# Designing a minibinder for an Acidithiobacillus GNAT family N-acetyltransferase

Target sequence: MHFAFAPLCRKQPRDNFQCGEAELERWIKEKALQQQKKGLSRTFALLDDEHPEVMVGFYSLSADSLSPSVFPDQFSHQYPSQYPIPAIRLVRLARHNEYKGKRIGGLLLIDALKCSVDSSKKIGVAVIVVDAKTFTAKNFYQRYGFRIFPDNSMMLWMRIKDAELTLAPITETPAL

Starting binder sequence: SRERAIRIRVYLFSLIGEIPDEELRKIIDDLKKEVGDDELNQAVLDHFNVLLDRFEKIMKEDRERYGEQ

The predicted pose of the binder on its target:
């Protein structure tokens, strides 16, 4: 299998995407490209040269900012109390059911972290944040070192600094 | 080589959360024997042991602090 990431475009197969979550399935089919054209999010598709008729998976990133007060005190003490913390939100991450058991989720997440770190070198970003829609998703993010927020255990975060540590010493995602 | 190190990294990331940590650590140990004196490959493998320790610590801290999972 030869996997490659590419920015979402009209030519990619989306109509038969199935990940088992109807909201994500409808979103990639009906809203993702429109939202990207409007500048609301950036979506990246994982494609397989050997199966060009199916999108293997995708993730989407958006800009965000969060009050320091939502973070643990140990993190927030380094910022002025009313200074918004700039963030990248991992808005969506999904893998096609046909690729279940082929360990695609980790590849999607690692590329999302790399994209976030790369972006942080051009604009100010301190953290990556994600909303877990299910407990399965929450456990997946936790296994990769995301932390829960004190007052919302279905929302998770990671410092850009920690994403850099996770990606070291090599940050590239090769073709498989 | 750099290409081999990248392939090892991608493979190990694909296993996080998919198999028990004890099994993953055994795979890492076997790979360390296989790559021998290659400095880059050894560094990647050592890094994964550090990552697993760090991720486990974070999950334990959150569980203890918030009474959660």
């Amino acid at each position: 299998m030869h996997f490659a990431f590419a920015p979402l475009c009209r030519k990619q197969p989306r109509d038969n995407f199935q990940c088992g979550e109807a909201e994500l399935e409808r979103w990639i089919k009906e809203k993702a490209l429109q939202q990207q054209k409007k500048g609301l999010s950036r979506t990246f598709a994982l494609l397989d040269d050997e199966h060009p008729e199916v999108m293997v998976g995708f993730y989407s990133l958006s800009a965000d900012s969060l009050s320091p007060s939502v973070f643990p005190d140990q993190f927030s003490h380094q910022y002025p109390s009313q200074y918004p913390i700039p963030a990248i939100r991992l808005v969506r991450l999904a893998r096609h059911n046909e690729y279940k058991g082929k360990r695609i989720g980790g590849l999607l997440l690692i590329d999302a972290l790399k994209c976030s770190v790369d972006s942080s070198k051009k604009i100010g970003v301190a953290v990556i944040v994600v909303d877990a829609k299910t407990f399965t998703a929450k456990n997946f993010y936790q296994r990769y070192g995301f932390r829960i927020f004190p007052d919302n255990s279905m929302m998770l975060w990671m410092r850009i600094k920690d994403a850099e540590l996770t990606l070291a010493p090599i940050t590239e995602t090769p073709a498989l | 080589s750099r290409e081999r190190a990248i392939r090892i990294r991608v493979y190990l990331f694909s296993l996080i959360g998919e198999i028990p940590d004890e099994e993953l650590r055994k795979i890492i140990d076997d790979l360390k024997k296989e790559v021998g004196d290659d400095e880059l490959n050894q560094a990647v493998l050592d890094h994964f042991n550090v990552l697993l320790d760090r991720f486990e610590k974070i999950m334990k801290e959150d569980r203890e602090r918030y009474g959660e999972q």

All structures and binding effects described here are inferred by computation, not observed in experiments.

## Helix 1 and its supporting positions

How does the starting binder fare with F13Y in helix 1, P20S in the following loop and A43E in helix 3?

Result: A predicted gain makes this design the incumbent, the base for subsequent swaps. Binder Y13 keeps phenylalanine's contacts with target I110, T166 and Y144, and adds packing against Y144. Binder S20 only grazes target R143, while E43 finds no steady partner. Tyrosine, which preserves the aromatic ring, is a plausible contributor, but its effect is not isolated.

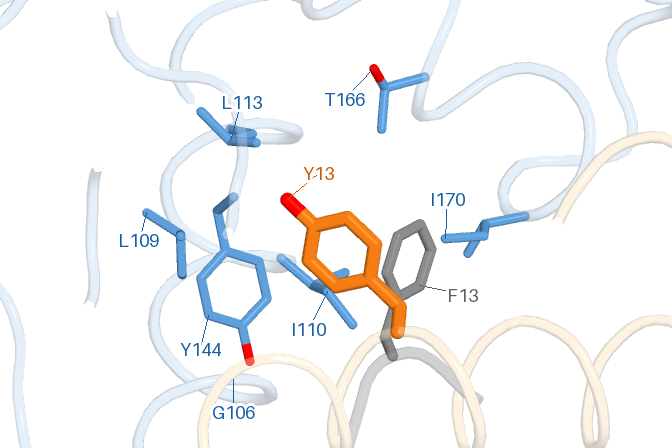
F13Y near target I110, Y144 and T166, with the old side chain gray, the new one orange and target residues blue. Here and below, any dashes link polar atoms that lie close in one sampled model; some don't hold up in repeat predictions, and the text doesn't count them.

What follows from R2L, I6G and I16V, all in helix 1?

Result: The design ranks far worse and cannot be placed reliably on the target. Leucine cannot form binder R2's salt bridge to target E172, glycine tends to loosen helices, and valine shortens the side chain lying against target R143 and Y144. Any of these could matter.

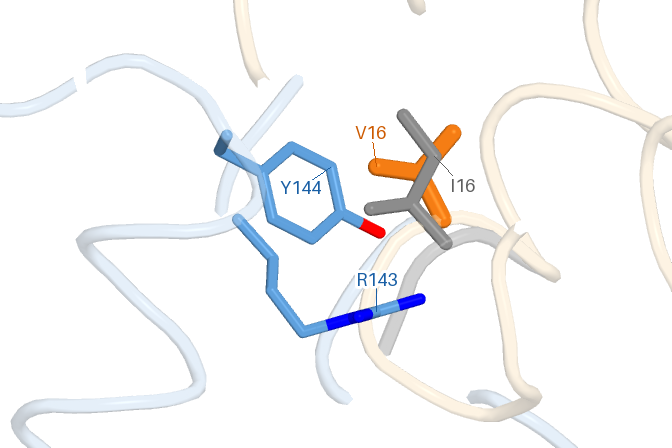
I16V beside target R143 and Y144.

What does R2Y do alone?

Result: It brings a large predicted loss, leaving the binding geometry uncertain. Tyrosine lacks the positive charge that pairs with target E172, which may be part of the reason.

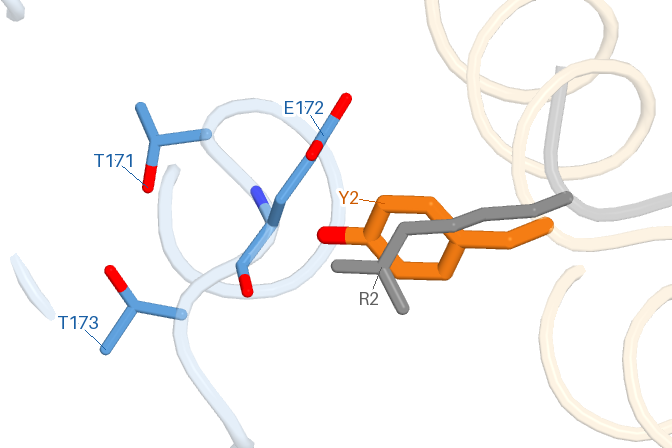
R2Y overlaid on the incumbent's pose, near target T171, E172 and T173.

How about R2K, together with I19K in the loop and F55Y in helix 3?

Result: These swaps are expected to hurt. Binder K2 retains the charge but makes no lasting contact. Binder K19 keeps the backbone hydrogen bond to target R143, and Y55 adds a hydrogen bond to target T166, but binder Y13 and S14 each lose a contact with target Y144. The losses may outweigh the additions.

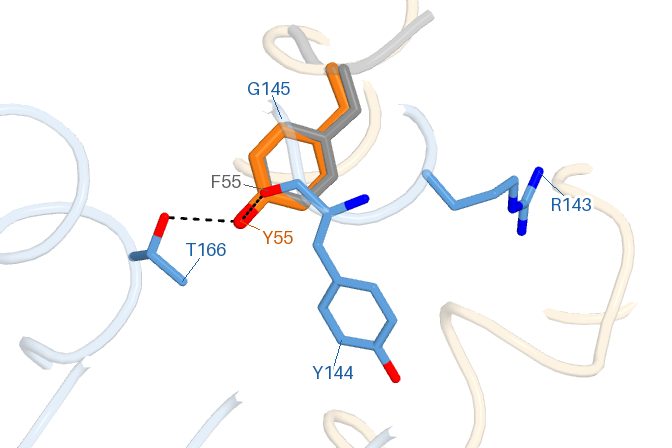
F55Y among target Y144, G145 and T166.

## Around target R143 to I148

Where does a design with R9N in helix 1, plus F55L and D62N in helix 3, rank?

Result: It ranks far worse, with no dependable bound arrangement. In the incumbent, R9 rests on target P169 and I170, F55 covers target Y144 and G145, and D62 hydrogen-bonds to the target's I148 backbone. Two side chains shrink and two charges disappear together, so the cause is unclear.

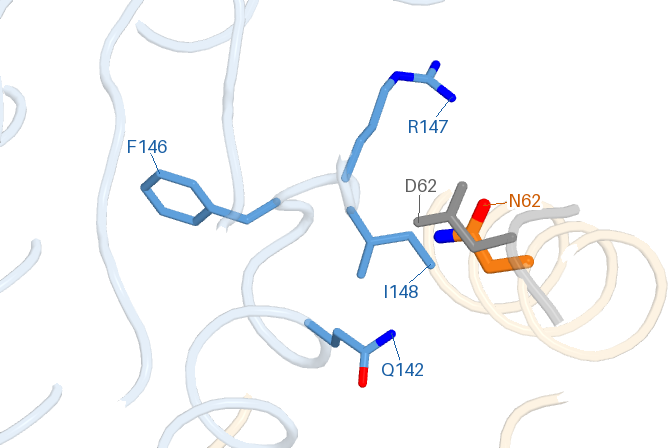
D62N overlaid on the incumbent's pose, near target R147 and I148.

What happens with I16D in helix 1, E18R in the loop and F55S in helix 3?

Result: Binding is much less likely, by the model, and no convincing complex emerges. Small polar residues replace two hydrophobic side chains that lie against target Y144. Binder R18 may also repel target R103, which glutamate contacts in the incumbent.

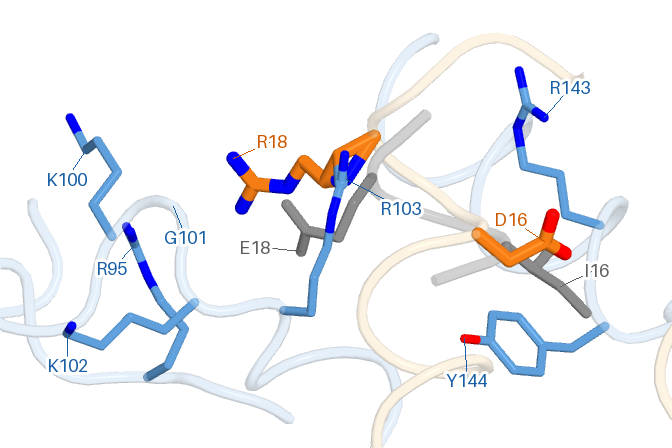
E18R and I16D with target R103, R143 and Y144.

Does M59Q, in helix 3, help or hurt?

Result: It is expected to help and joins the incumbent. Methionine lies against target Q142 and R143; glutamine stays against Q142 and hydrogen-bonds to its backbone. An amide of similar length appears to suit this polar patch.

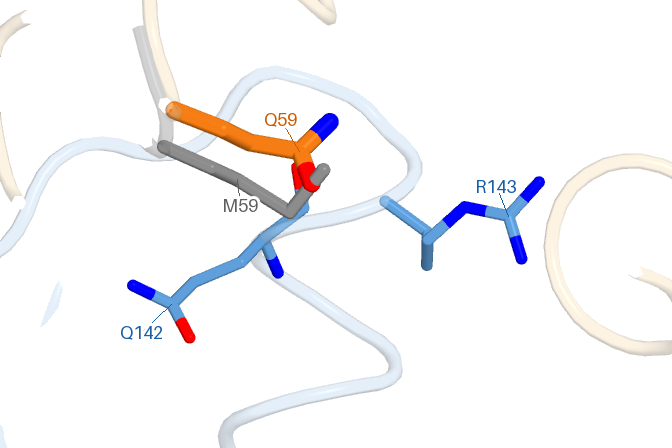
M59Q beside target Q142 and R143.

What is the effect of Y66Q, near the end of helix 3?

Result: The swap is predicted to be deleterious. Tyrosine spans target I148 and P150, whereas glutamine reaches only I148, and binder E68 loses its salt bridge to target K138. A broad ring probably covers the two nonpolar residues better.

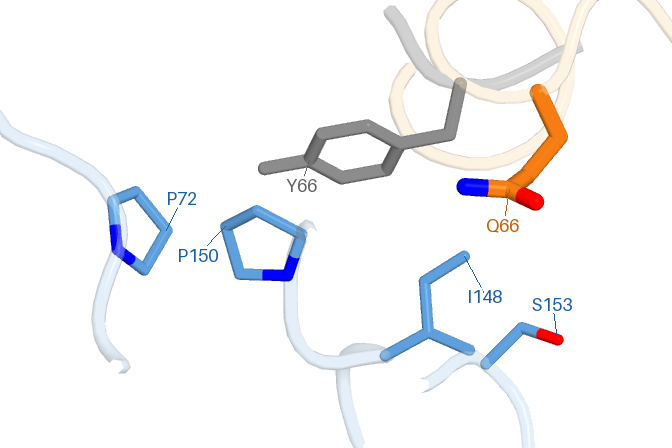
Y66Q near target I148 and P150.

How does I16H fare in helix 1?

Result: It ranks far worse. Histidine hydrogen-bonds to the target's R143 backbone and still meets Y144, but isoleucine's packing on R143 is gone. The binder shifts, and its R9 and S14 lose hydrogen bonds to target L167 and R103. A flat, polar ring seems a poor substitute for a branched hydrocarbon here.

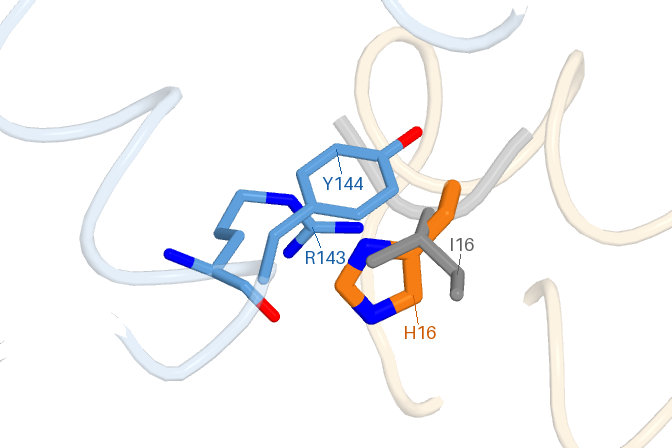
I16H beside target R143 and Y144.

What if I16V is combined with F55M and D62E in helix 3?

Result: The predicted loss is large, and the binder's placement is unresolved. Both hydrophobic contacts with target Y144 involve reshaped side chains, while the acid that bonds to the target's I148 backbone grows longer. Preserving chemical class may not be enough when shape and reach change.

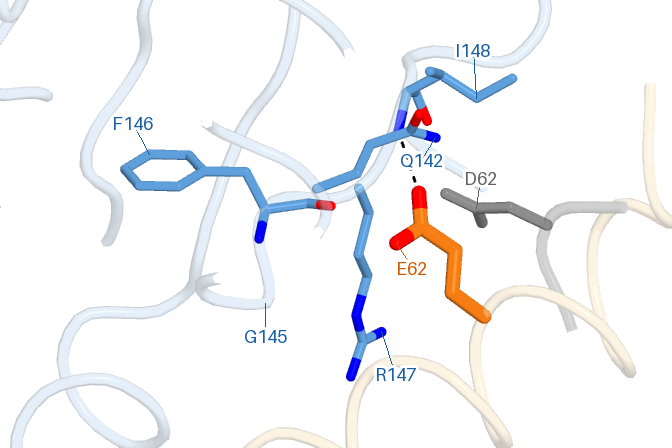
D62E near target Q142, R147 and I148.

## Along helix 3

How do E18Q in the loop and L40N and I58F in helix 3 affect the ranking?

Result: They are expected to hurt greatly, and no reliable complex results. Binder I58 fits against target G145 and R147, where phenylalanine may be too bulky. However, E18Q also removes a charge beside target R103, and L40N, at the fringe of target I170, could destabilize the binder's own fold.

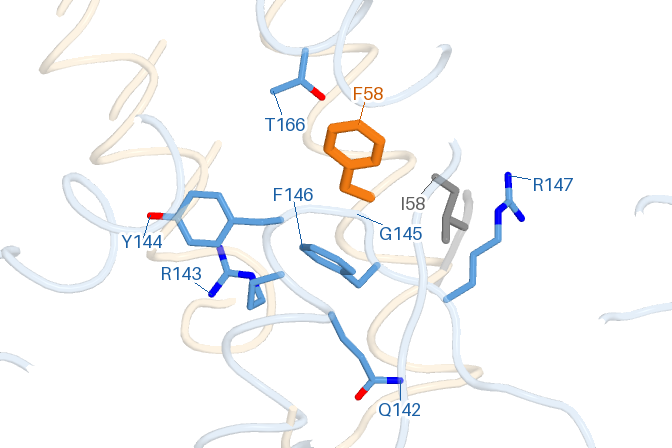
I58F overlaid on the incumbent's pose, near target G145 and R147.

What about R2L in helix 1, with E43S and I58Q in helix 3?

Result: This design ranks far worse. Binder Q58 stays against target R147 and trades packing on G145 for a hydrogen bond to its backbone. Binder D62 leaves target I148 for a salt bridge with R147, possibly a costly exchange. Binder positions 2 and 43 have little contact either way; R2 no longer pairs with target E172 in this incumbent.

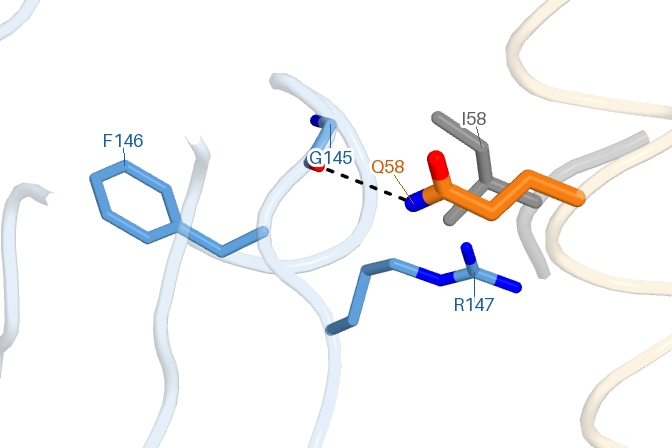
I58Q beside target G145, F146 and R147.

How does the binder respond to H47V in helix 3?

Result: It is far less likely to bind, by the model, and has no well-defined pose. Histidine only brushes target L165 and T166, so the contacts do not explain the size of the effect.

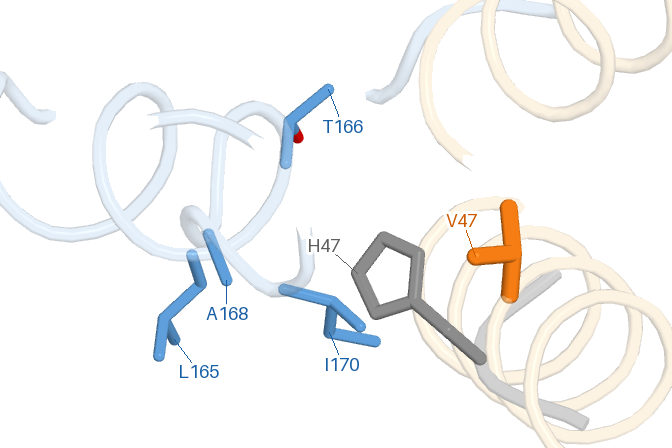
H47V overlaid on the incumbent's pose, near target L165, T166 and A168.

## The shared face of helices 1 and 3

What comes of R9Q and V10F in helix 1, with F55L in helix 3?

Result: The combination is predicted to be beneficial, and all three swaps are kept. Binder R9's hydrogen bonds to the backbone of target L167 and A168 give way to Q9 lying against A168 and I170 and bonding to the I170 backbone. The larger F10 rests on target L107, which valine scarcely reaches, while L55 keeps target Y144 but loses G145. A closer fit along helix 1 may explain the gain, though no swap can be credited alone.

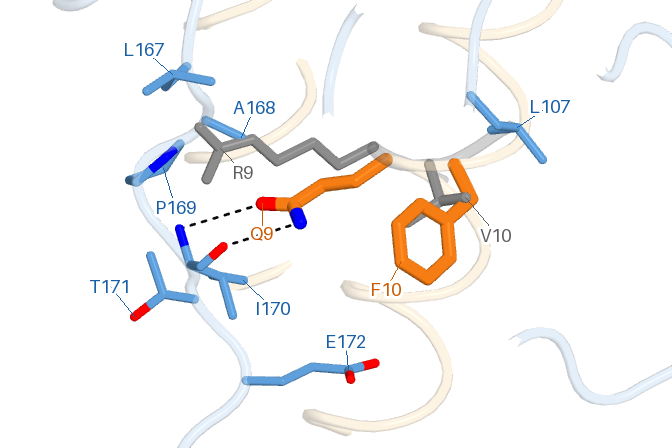
R9Q and V10F with target L107, A168 and I170.

Where do S14E in helix 1, I19A in the loop and D62W in helix 3 leave the design?

Result: It suffers a large predicted loss, with no trustworthy binding mode. Glutamate may crowd the spot where serine meets target R103 and L107, and bulky tryptophan is unlikely to reproduce aspartate's bond to the target's I148 backbone. Binder I19 bonds to target R143 through its backbone, which alanine could in principle also do.

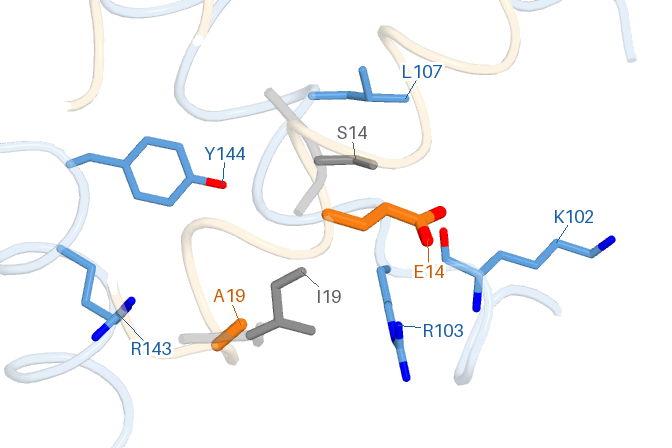
S14E and I19A with target R103, L107 and R143.

What does I16M do in helix 1?

Result: It ranks worse. Methionine preserves the backbone hydrogen bond to target R143 and the contact with Y144, but no longer packs against R143. Binder L55, I58 and D62 also lose packing, suggesting that isoleucine's shape helps seat helix 3.

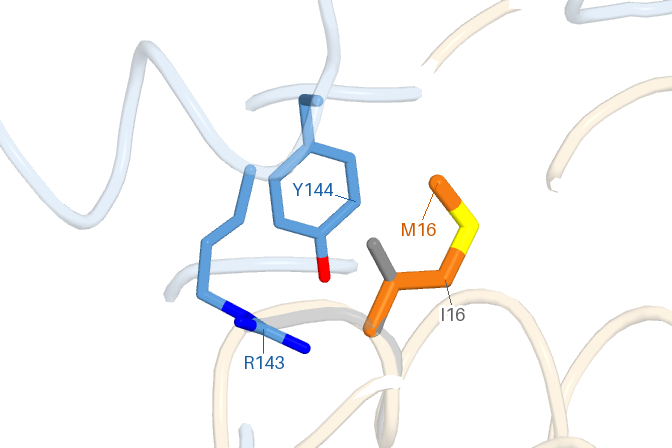
I16M beside target R143 and Y144.

## The whole interface

The best design carries R9Q, V10F, F13Y, P20S, A43E, F55L and M59Q. It ranks far better than the start, and its interface is predicted with confidence.

Final binder sequence: SRERAIRIQFYLYSLIGEISDEELRKIIDDLKKEVGDDELNQEVLDHFNVLLDRLEKIQKEDRERYGEQ

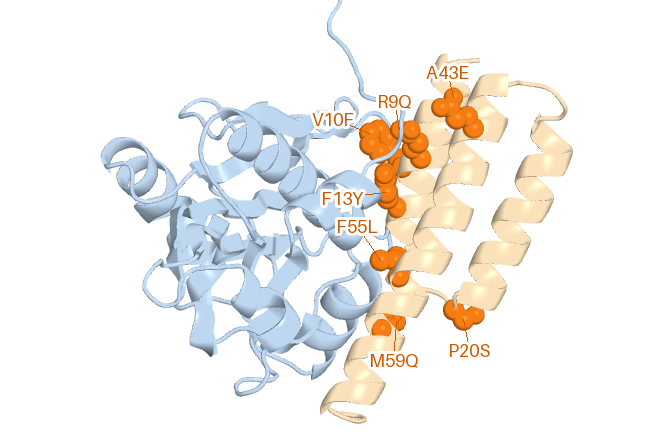
The final complex, with the target pale blue, the binder pale orange and side chains that differ from the start as orange spheres.

In binder helix 1, the predictions favor isoleucine at 16 against target R143 and Y144. They also favor aromatic F10 and Y13 on target L107 and I110, and Q9 at the target's I170 backbone, although these three arrive only in combined swaps.

In helix 3, they favor H47 near target T166, hydrophobic L55 and I58 over target Y144 and G145, glutamine at 59 beside target Q142, aspartate at 62 for the target's I148 backbone, and Y66 across target I148 and P150. Binder D21 and E61, neither of them varied, supply salt bridges to target R143 and R147.

Single swaps argue against histidine or methionine at binder position 16, valine at 47, glutamine at 66 and tyrosine at 2. More broadly, the predictions disfavor designs that disturb the fit along target R143 to I148 at several points, even when a new hydrogen bond appears in exchange.